# Designing a nanobody against an SMI1-KNR4 cell-wall protein

The target is an SMI1-KNR4 cell-wall protein from Eubacteriales.

Target sequence, possibly a single domain: MNKEIMKLTQTMKYNSFSSEETIKSVELEIDMIFPTQYREFMLETNGAEGNIGQNSYLAIWSIEEIVSLNIDGKVEEFTPELVQFASDGGGMAYAFDKRDKEISIVAIPDDSIHIEDAEFLGKTFQEFLQYLYDTE

Starting nanobody, numbered sequentially along the chain: QVQLQESGGGLVQAGGSLRLSCAASGSISRIVLMGWYRQAPGKQREFVAISLIKTISYAGSVKGRFTISRDNAKNTVYLQMNSLEPEDTAVYYCNVVDGGTGYWGQGTQVTVSA

Structure prediction before any mutation:
Amino acid sequence: MNKEIMKLTQTMKYNSFSSEETIKSVELEIDMIFPTQYREFMLETNGAEGNIGQNSYLAIWSIEEIVSLNIDGKVEEFTPELVQFASDGGGMAYAFDKRDKEISIVAIPDDSIHIEDAEFLGKTFQEFLQYLYDTE
Amino acid sequence: QVQLQESGGGLVQAGGSLRLSCAASGSISRIVLMGWYRQAPGKQREFVAISLIKTISYAGSVKGRFTISRDNAKNTVYLQMNSLEPEDTAVYYCNVVDGGTGYWGQGTQVTVSA
């Protein structure tokens, strides 16, 4: 992972590492290529959980959990434009948004069934982390 | 909670075959991922094979020799291992994701003698 992502996540607890093969299998299952910065982070950490910045909590799910958690959340049924990969532990999900050519990151309430409830947070994984880190 | 029971390991000569089984039991909601990992002494645990809903994937070192399969009615995953080589010697671990939670078996030893 790059040094800025390492700094933004230094207060979080990393999981164990993952593998290229596991990540590729999940990408095929969800029919989406993960953004490069997120893929690199997941290879080293396989997710993380904890405080980010002064006022945010972030739980980035392990790669093995993504498909199951998107099924449980009925994401394909209600917001097929999204793939959820994280939460704030308090009712917000974070998701990759596949509507545009480049994958972006949004927040959506975990009980929402409407894509209109999604709020743009960043164009990259680093921008997403910076947004949460800077939240007052 | 989900409990995993692995079986089918043992000692085999190079070129031989073994079939591993892993049965999930307990409070099962929805098993999405079943897979196999292995760990040789002094090495990190490594991916062997994974079965999701639509996809099956193998590590390059076992592709063509190993076959993963599932019996969803029995909540059981299998690993058919053919043309075994001494470098396949490891403890093999079952991995299951149920309801967003990952579970690991205790492991079963596979030893391949020259």

All structures and binding effects described here are computed, not measured.

1. What does T101D do in the nanobody's CDR3? Predicted binding is unchanged. The threonine only grazes target E65, and the aspartate does the same. A negative charge near a glutamate could be a liability, but this position seems too loosely engaged for that to matter. The starting design remains the current lead.

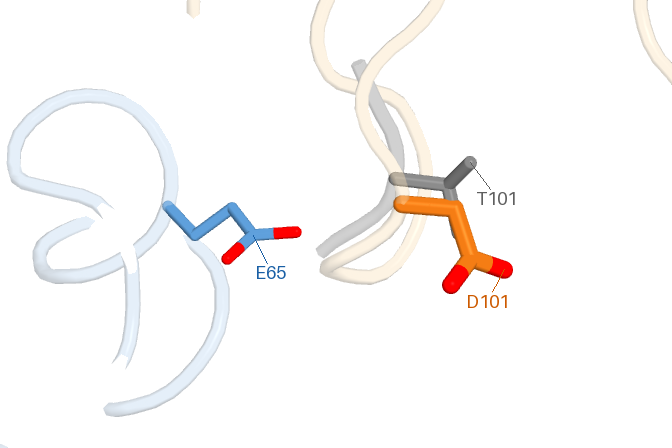
T101D beside target E65, with the old side chain in gray, the new one in orange and target residues in blue, as in all the close-ups. These views use one predicted model apiece and draw its polar contacts as dashes; a bond that most other predictions lack is treated as absent in the text.

2. How does G99A, in the same loop, fare? The substitution is predicted to be neutral. Glycine sits at the fringe of target S68 and D72, and alanine's extra methyl group brings no closer contact. There appears to be room for it but little for it to do, and G99 stays.

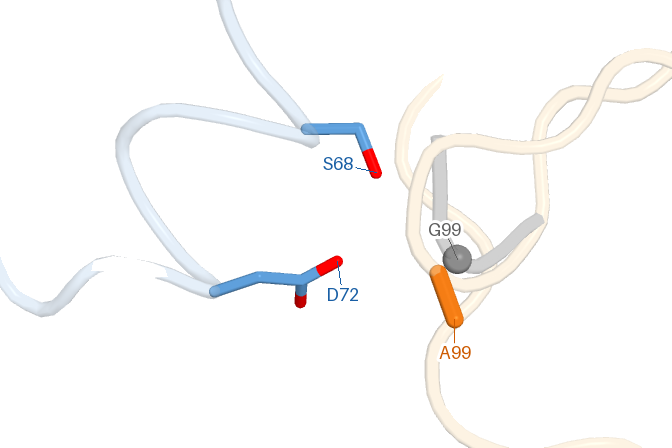
G99A with target S68 and D72.

3. What happens with I50L in CDR2? Predicted affinity rises. Isoleucine only brushes T22 and S25 on a target helix, whereas leucine settles against S25. Nearby, binder T55 gains packing against target E29 and a hydrogen bond to its backbone. Leucine is the same size as isoleucine but branches farther from the main chain, which may let CDR2 sit more snugly on the helix. The I50L design becomes the current lead.

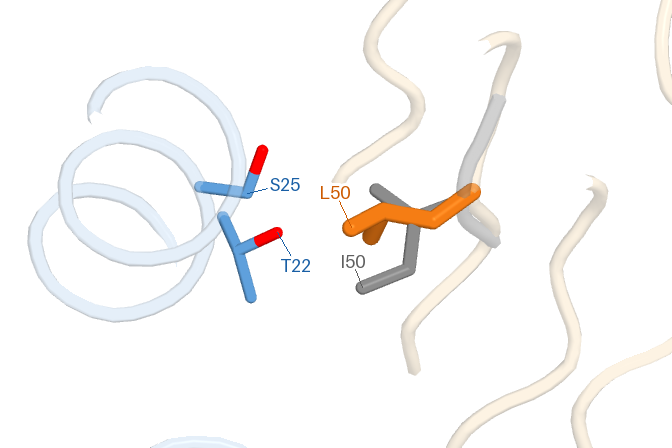
I50L with target T22 and S25.

4. What comes of pairing V32I in CDR1 with V97I in CDR3? Predicted affinity falls sharply, and the nanobody can no longer be placed reliably on the target. In the current lead, V32 rests against target V67 and S68, and V97 against target E64. Each isoleucine adds just one carbon, so at least one site may be a tight fit, though this step cannot say which. Both valines are kept.

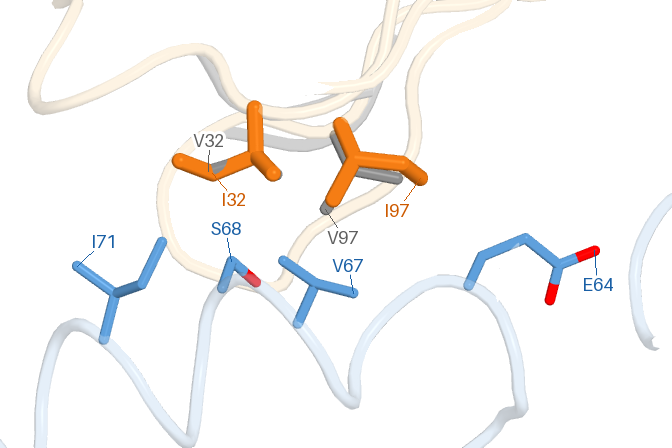
V32I/V97I with target E64, V67, S68 and I71.

5. How about L33Y/L52P, in CDR1 and CDR2? Predicted binding is greatly reduced, with no dependable model of the complex. Binder L33 lies against target E64, while L52 reaches across target S25, V26, E29 and V67. Tyrosine might crowd the first site, and proline might shorten the reach or bend the loop at the second. Their effects cannot be separated, and neither is carried forward.

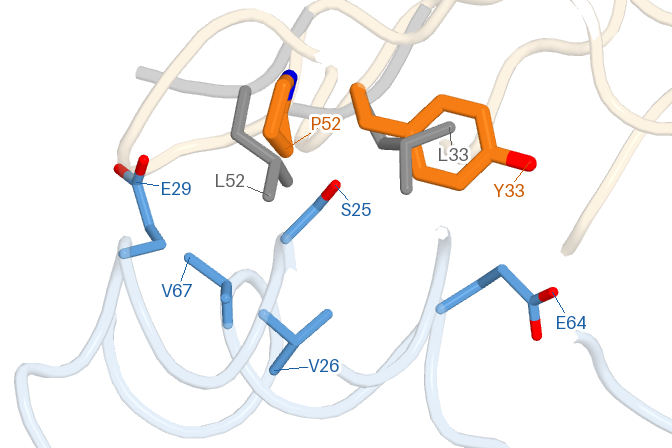
L33Y/L52P overlaid on the current lead's pose, with target S25, V26, E29, E64 and V67.

6. What is the effect of K54R/S57V, both in CDR2? The pair is predicted to be strongly deleterious, leaving the binding position uncertain. Binder K54 lies against target E29 and shares hydrogen bonds with it that involve both backbones, while S57 hydrogen-bonds to target S25. Arginine keeps the charge but changes the shape, and valine has no hydroxyl to offer. Either could be responsible, and the current lead stands.

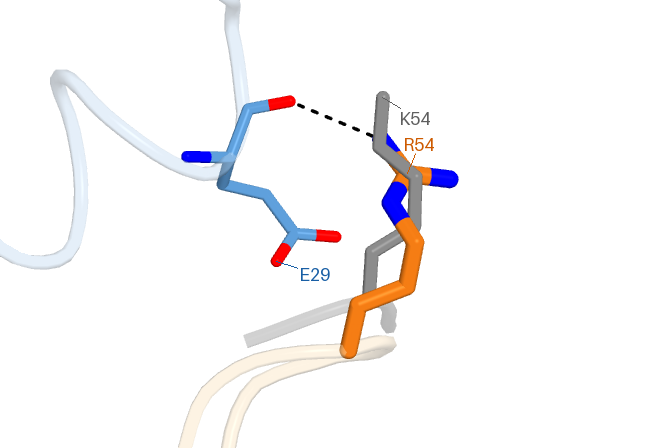
The K54R substitution with target E29.

7. What does T55R do on its own in CDR2? Predicted affinity is far lower, and no trustworthy bound arrangement emerges. The threonine nestles against target L28 and E29, hydrogen-bonding to E29 through both its side chain and its backbone. Arginine might seem a natural partner for a glutamate, but it probably cannot reproduce this short-range fit. T55 is retained.

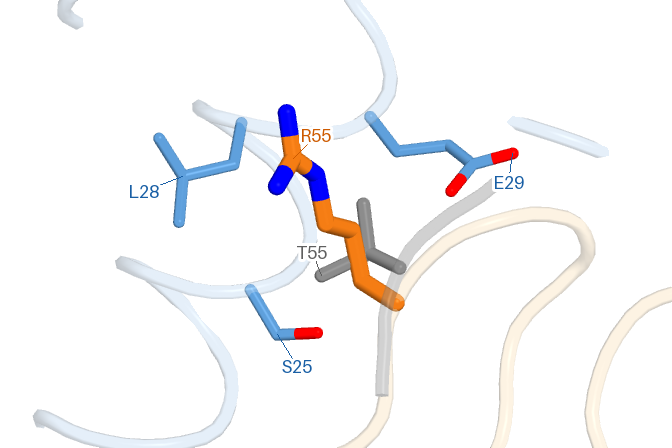
T55R with target S25, L28 and E29.

8. How does V32S play out in CDR1? Predicted affinity falls. Serine stays against target S68 and forms a hydrogen bond to it, but gives up valine's contact with target V67. Elsewhere, binder K54 and T55 lose their hydrogen bonds to the backbone of target E29, and G100 loses its bond to target S68. The new polar contact apparently does not make up for a nonpolar one that helps seat the loops, so valine stays.

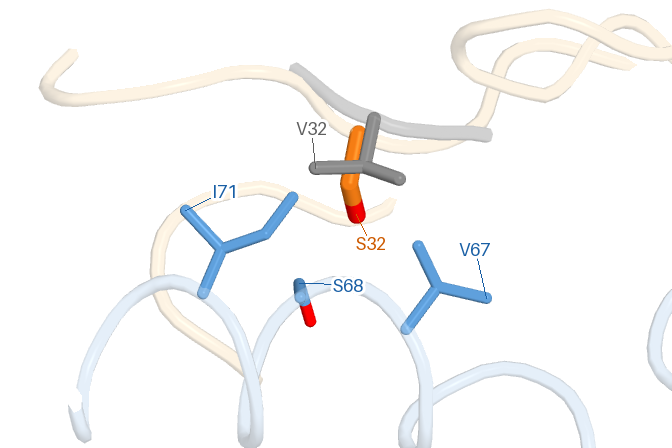
V32S with target V67, S68 and I71.

9. What follows from L52S/T55S in CDR2? Predicted binding is much reduced, and the complex cannot be modelled with confidence. Serine at 52 removes most of the side chain that spans target S25, V26, E29 and V67. At 55 it keeps the hydroxyl but drops a methyl group from the residue lying against target L28 and E29. Lost packing is a plausible cause, though the share of each substitution is unknown. Both are discarded.

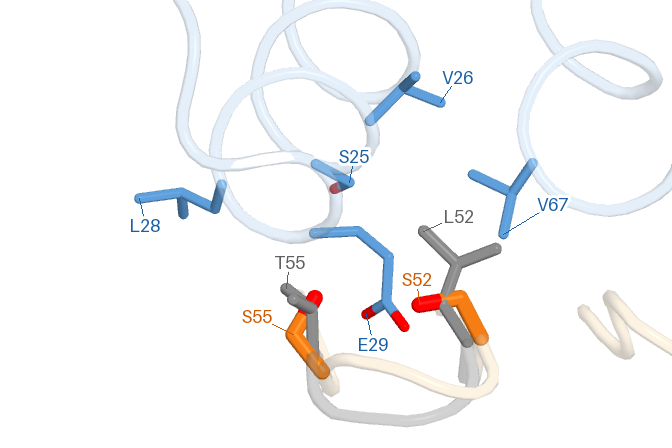
L52S/T55S overlaid on the current lead's pose, with target S25, V26, L28, E29 and V67.

10. What about N95L, at the base of CDR3? Predicted affinity is higher. Asparagine hardly reaches target E64, while leucine lies against it, as binder L33 and V97 already do. Glutamate has a nonpolar stem beneath its charged tip, which may be what suits leucine here. The predicted gain comes even though binder Y37 loses its hydrogen bond to target T22, and T55 loses the contacts with target E29 that it gained in step 3. The current lead is now I50L/N95L.

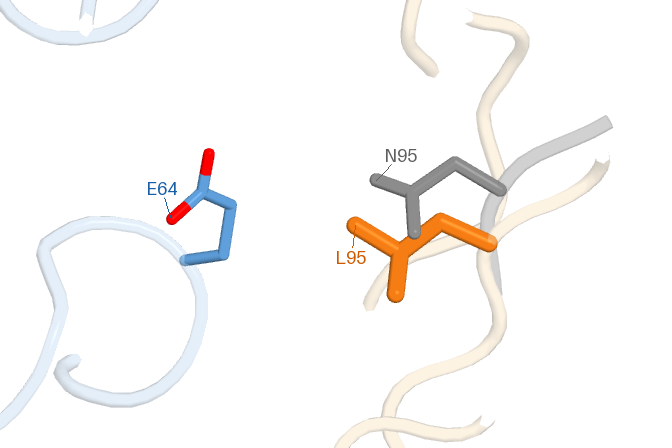
N95L with target E64.

11. What does L52V do in CDR2? Predicted binding is reduced. Valine still meets target E29 and V67, but it no longer reaches target S25 and V26 as leucine does. The shorter side chain presumably leaves that part of the helix less well covered, and no new contact compensates. The current lead is unchanged.

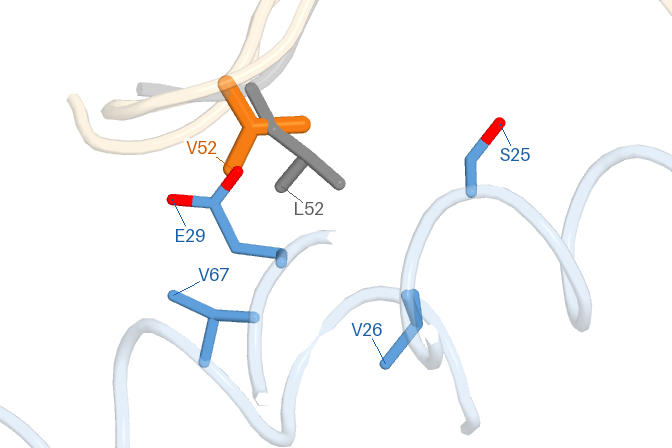
L52V with target S25, V26, E29 and V67.

12. How does Y58F/G100Y, in CDR2 and CDR3, turn out? Predicted affinity drops steeply, and the nanobody has no well-defined place on the target. Binder Y58 only skims target E21, whereas the backbone of G100 hydrogen-bonds to target S68. A large ring replacing a glycine so close to the target is the more obvious suspect, but the loss of the Y58 hydroxyl cannot be ruled out. Neither substitution is kept.

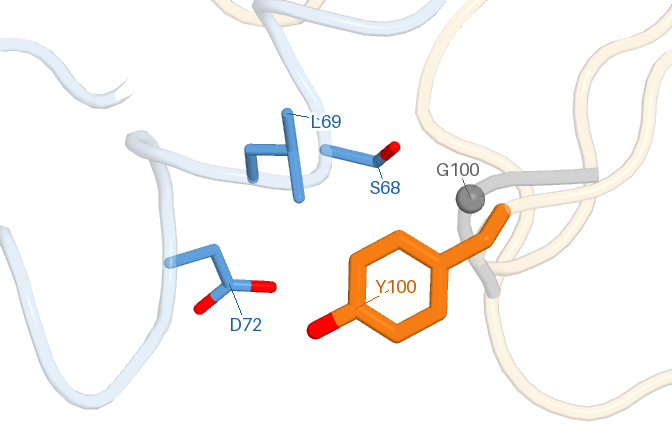
The G100Y substitution with target S68, L69 and D72.

13. What is the result of G99M in CDR3? It is predicted to be deleterious. Glycine makes only glancing contact with target S68 and D72, while methionine lies against D72, so here an added contact brings no benefit. Aspartate has less of a nonpolar stem than glutamate, and methionine may shield its charge from water without offering a polar partner. That would fit the neutral result for the much shorter alanine. G99 remains.

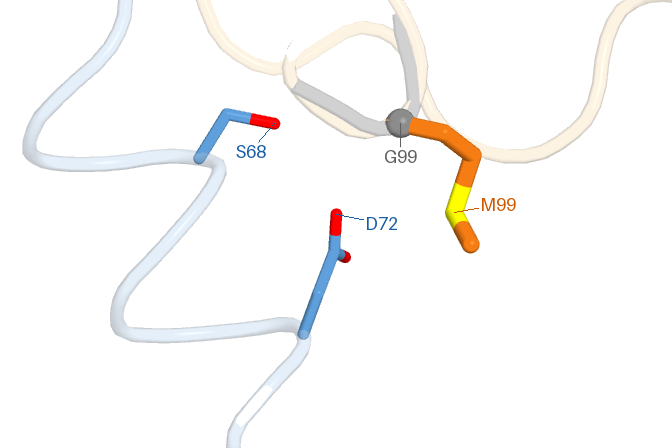
G99M with target S68 and D72.

14. What happens when L52V in CDR2 is combined with G102S in CDR3? Predicted binding is improved. Glycine at 102 scarcely meets target E65, but serine hydrogen-bonds to it through both backbone and hydroxyl, a good match for a carboxylate. V52 now rests only against target E29, while binder F47 gains contact with target T22 and T55 packs against E29 again. Since L52V alone lowered predicted affinity from this same lead in step 11, the serine is the likely source of the gain, although it is not tested with L52. Both substitutions enter the current lead.

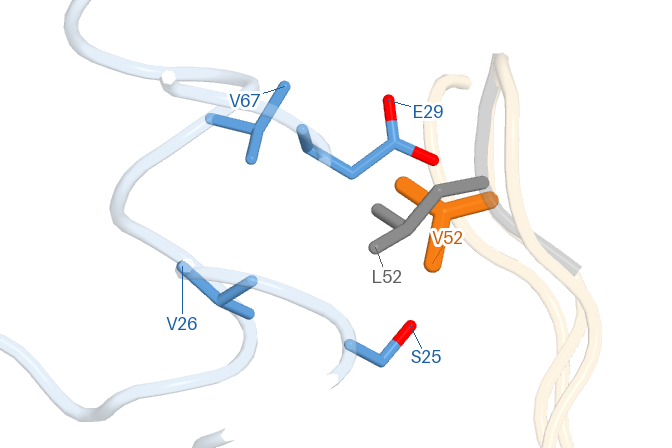
The L52V substitution with target S25, V26, E29 and V67.

15. How does S57R fare in CDR2? Predicted affinity is lower. In the current lead, the serine has only faint contact with target E21 and S25. Arginine lies along target K24 and S25, bringing its positive charge close to the lysine's, and that repulsion probably contributes. Binder Y37 regains its hydrogen bond to target T22, but F47 loses its contact with the same residue. S57 is kept.

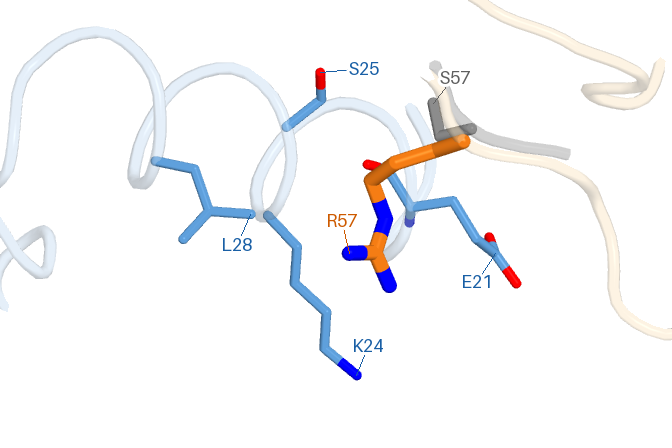
S57R with target E21, K24, S25 and L28.

16. What does R30L/G99R do across CDR1 and CDR3? Predicted binding is essentially unchanged. R99 forms a salt bridge with target D72 and a backbone hydrogen bond to target S68, and binder Y37 comes to rest against target E64. However, L30 largely loses the contact that R30 made with target I71, and binder S102 loses its backbone bond to target E65. The gains and losses may cancel, but neither substitution is tested alone. The current lead stays as it is.

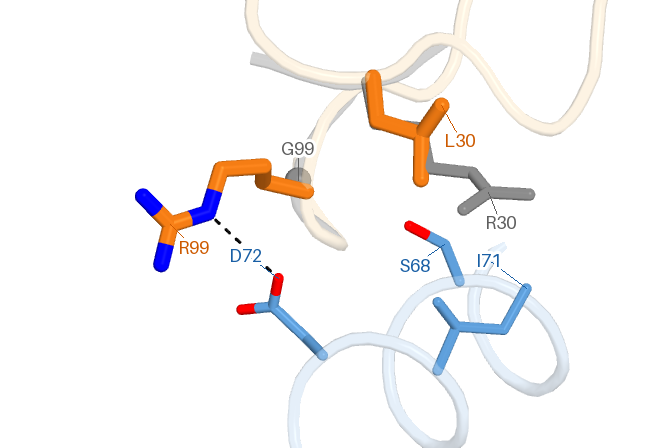
R30L/G99R with target S68, I71 and D72.

17. What comes of V52K in CDR2? Predicted affinity falls sharply, with no credible bound structure. Valine lies against target E29, so lysine would seem to offer a complementary charge. Yet leucine at this position also touched target V26 and V67, which suggests a partly enclosed, nonpolar site where a long, charged side chain is hard to accommodate. V52 is retained.

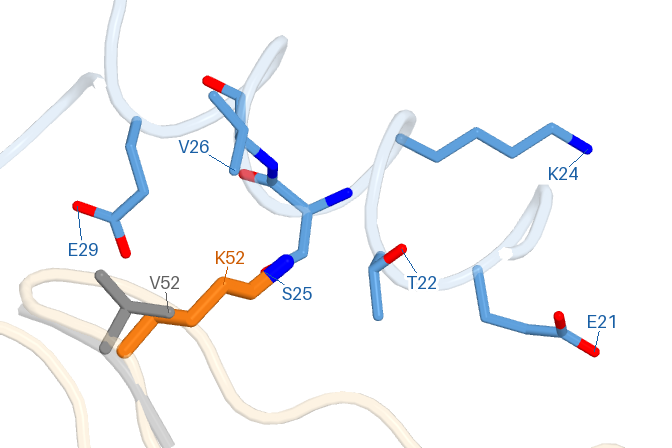
V52K overlaid on the current lead's pose, with target residues including S25, V26 and E29.

18. What is the effect of V32A in CDR1? Predicted binding is greatly reduced. In the current lead, valine sits against target V67, S68 and I71, whereas alanine reaches only S68. Binder F47 also loses contact with target T22, and T55 its packing against target E29. As with serine in step 8, a smaller side chain lets go of the nonpolar patch and seems to loosen the interface well beyond it. V32 stays.

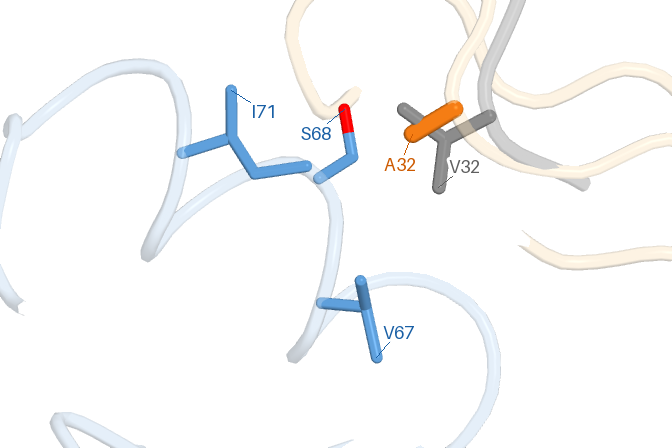
V32A with target V67, S68 and I71.

The best design overall is the one from step 14, carrying I50L/L52V/N95L/G102S. Its predicted affinity is far higher than that of the starting nanobody, and its interface is modelled with confidence.

Final sequence: QVQLQESGGGLVQAGGSLRLSCAASGSISRIVLMGWYRQAPGKQREFVALSVIKTISYAGSVKGRFTISRDNAKNTVYLQMNSLEPEDTAVYYCLVVDGGTSYWGQGTQVTVSA

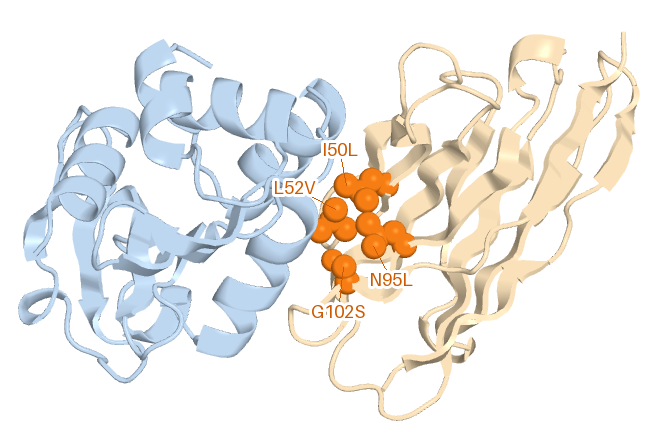
The whole final complex, with the target in pale blue, the binder in pale orange and the side chains that differ from the start as orange spheres.

So what does this target want from a binder? The predictions favor a close fit against two helical stretches. On the one running from target E21 to E29, CDR2 holds E29 through the backbones of I53, K54 and T55, with a compact threonine at 55 adding side-chain hydrogen bonds and packing. Leucine is preferred to isoleucine at binder position 50. Position 52 favors an aliphatic side chain: leucine does better in the direct comparison, although valine is carried along with S102. From the framework, F47 covers target S19, E21 and T22, and Q44 meets target F17.

On the stretch from target E64 to D72, the predictions favor valine at binder position 32, against target V67, S68 and I71. Target E64 is met by the aliphatic L33, L95 and V97 and by a hydrogen bond from Y37. Target E65 suits a small hydrogen-bond donor, serine at 102, and the backbone of G100 bonds to target S68. Binder positions 99 and 101 offer no predicted gain in the variants tried.

The predictions argue against shrinking V32, putting methionine beside target D72, or placing arginine at 57, next to target K24. They also disfavor long, positive side chains at 52 and 55: acidic as this surface is, fit appears to matter more there than opposite charge. Changes at binder positions 33, 54, 58, 97 and 100 appear only in pairs with much lower predicted affinity, so they call for caution, though their individual effects remain unknown.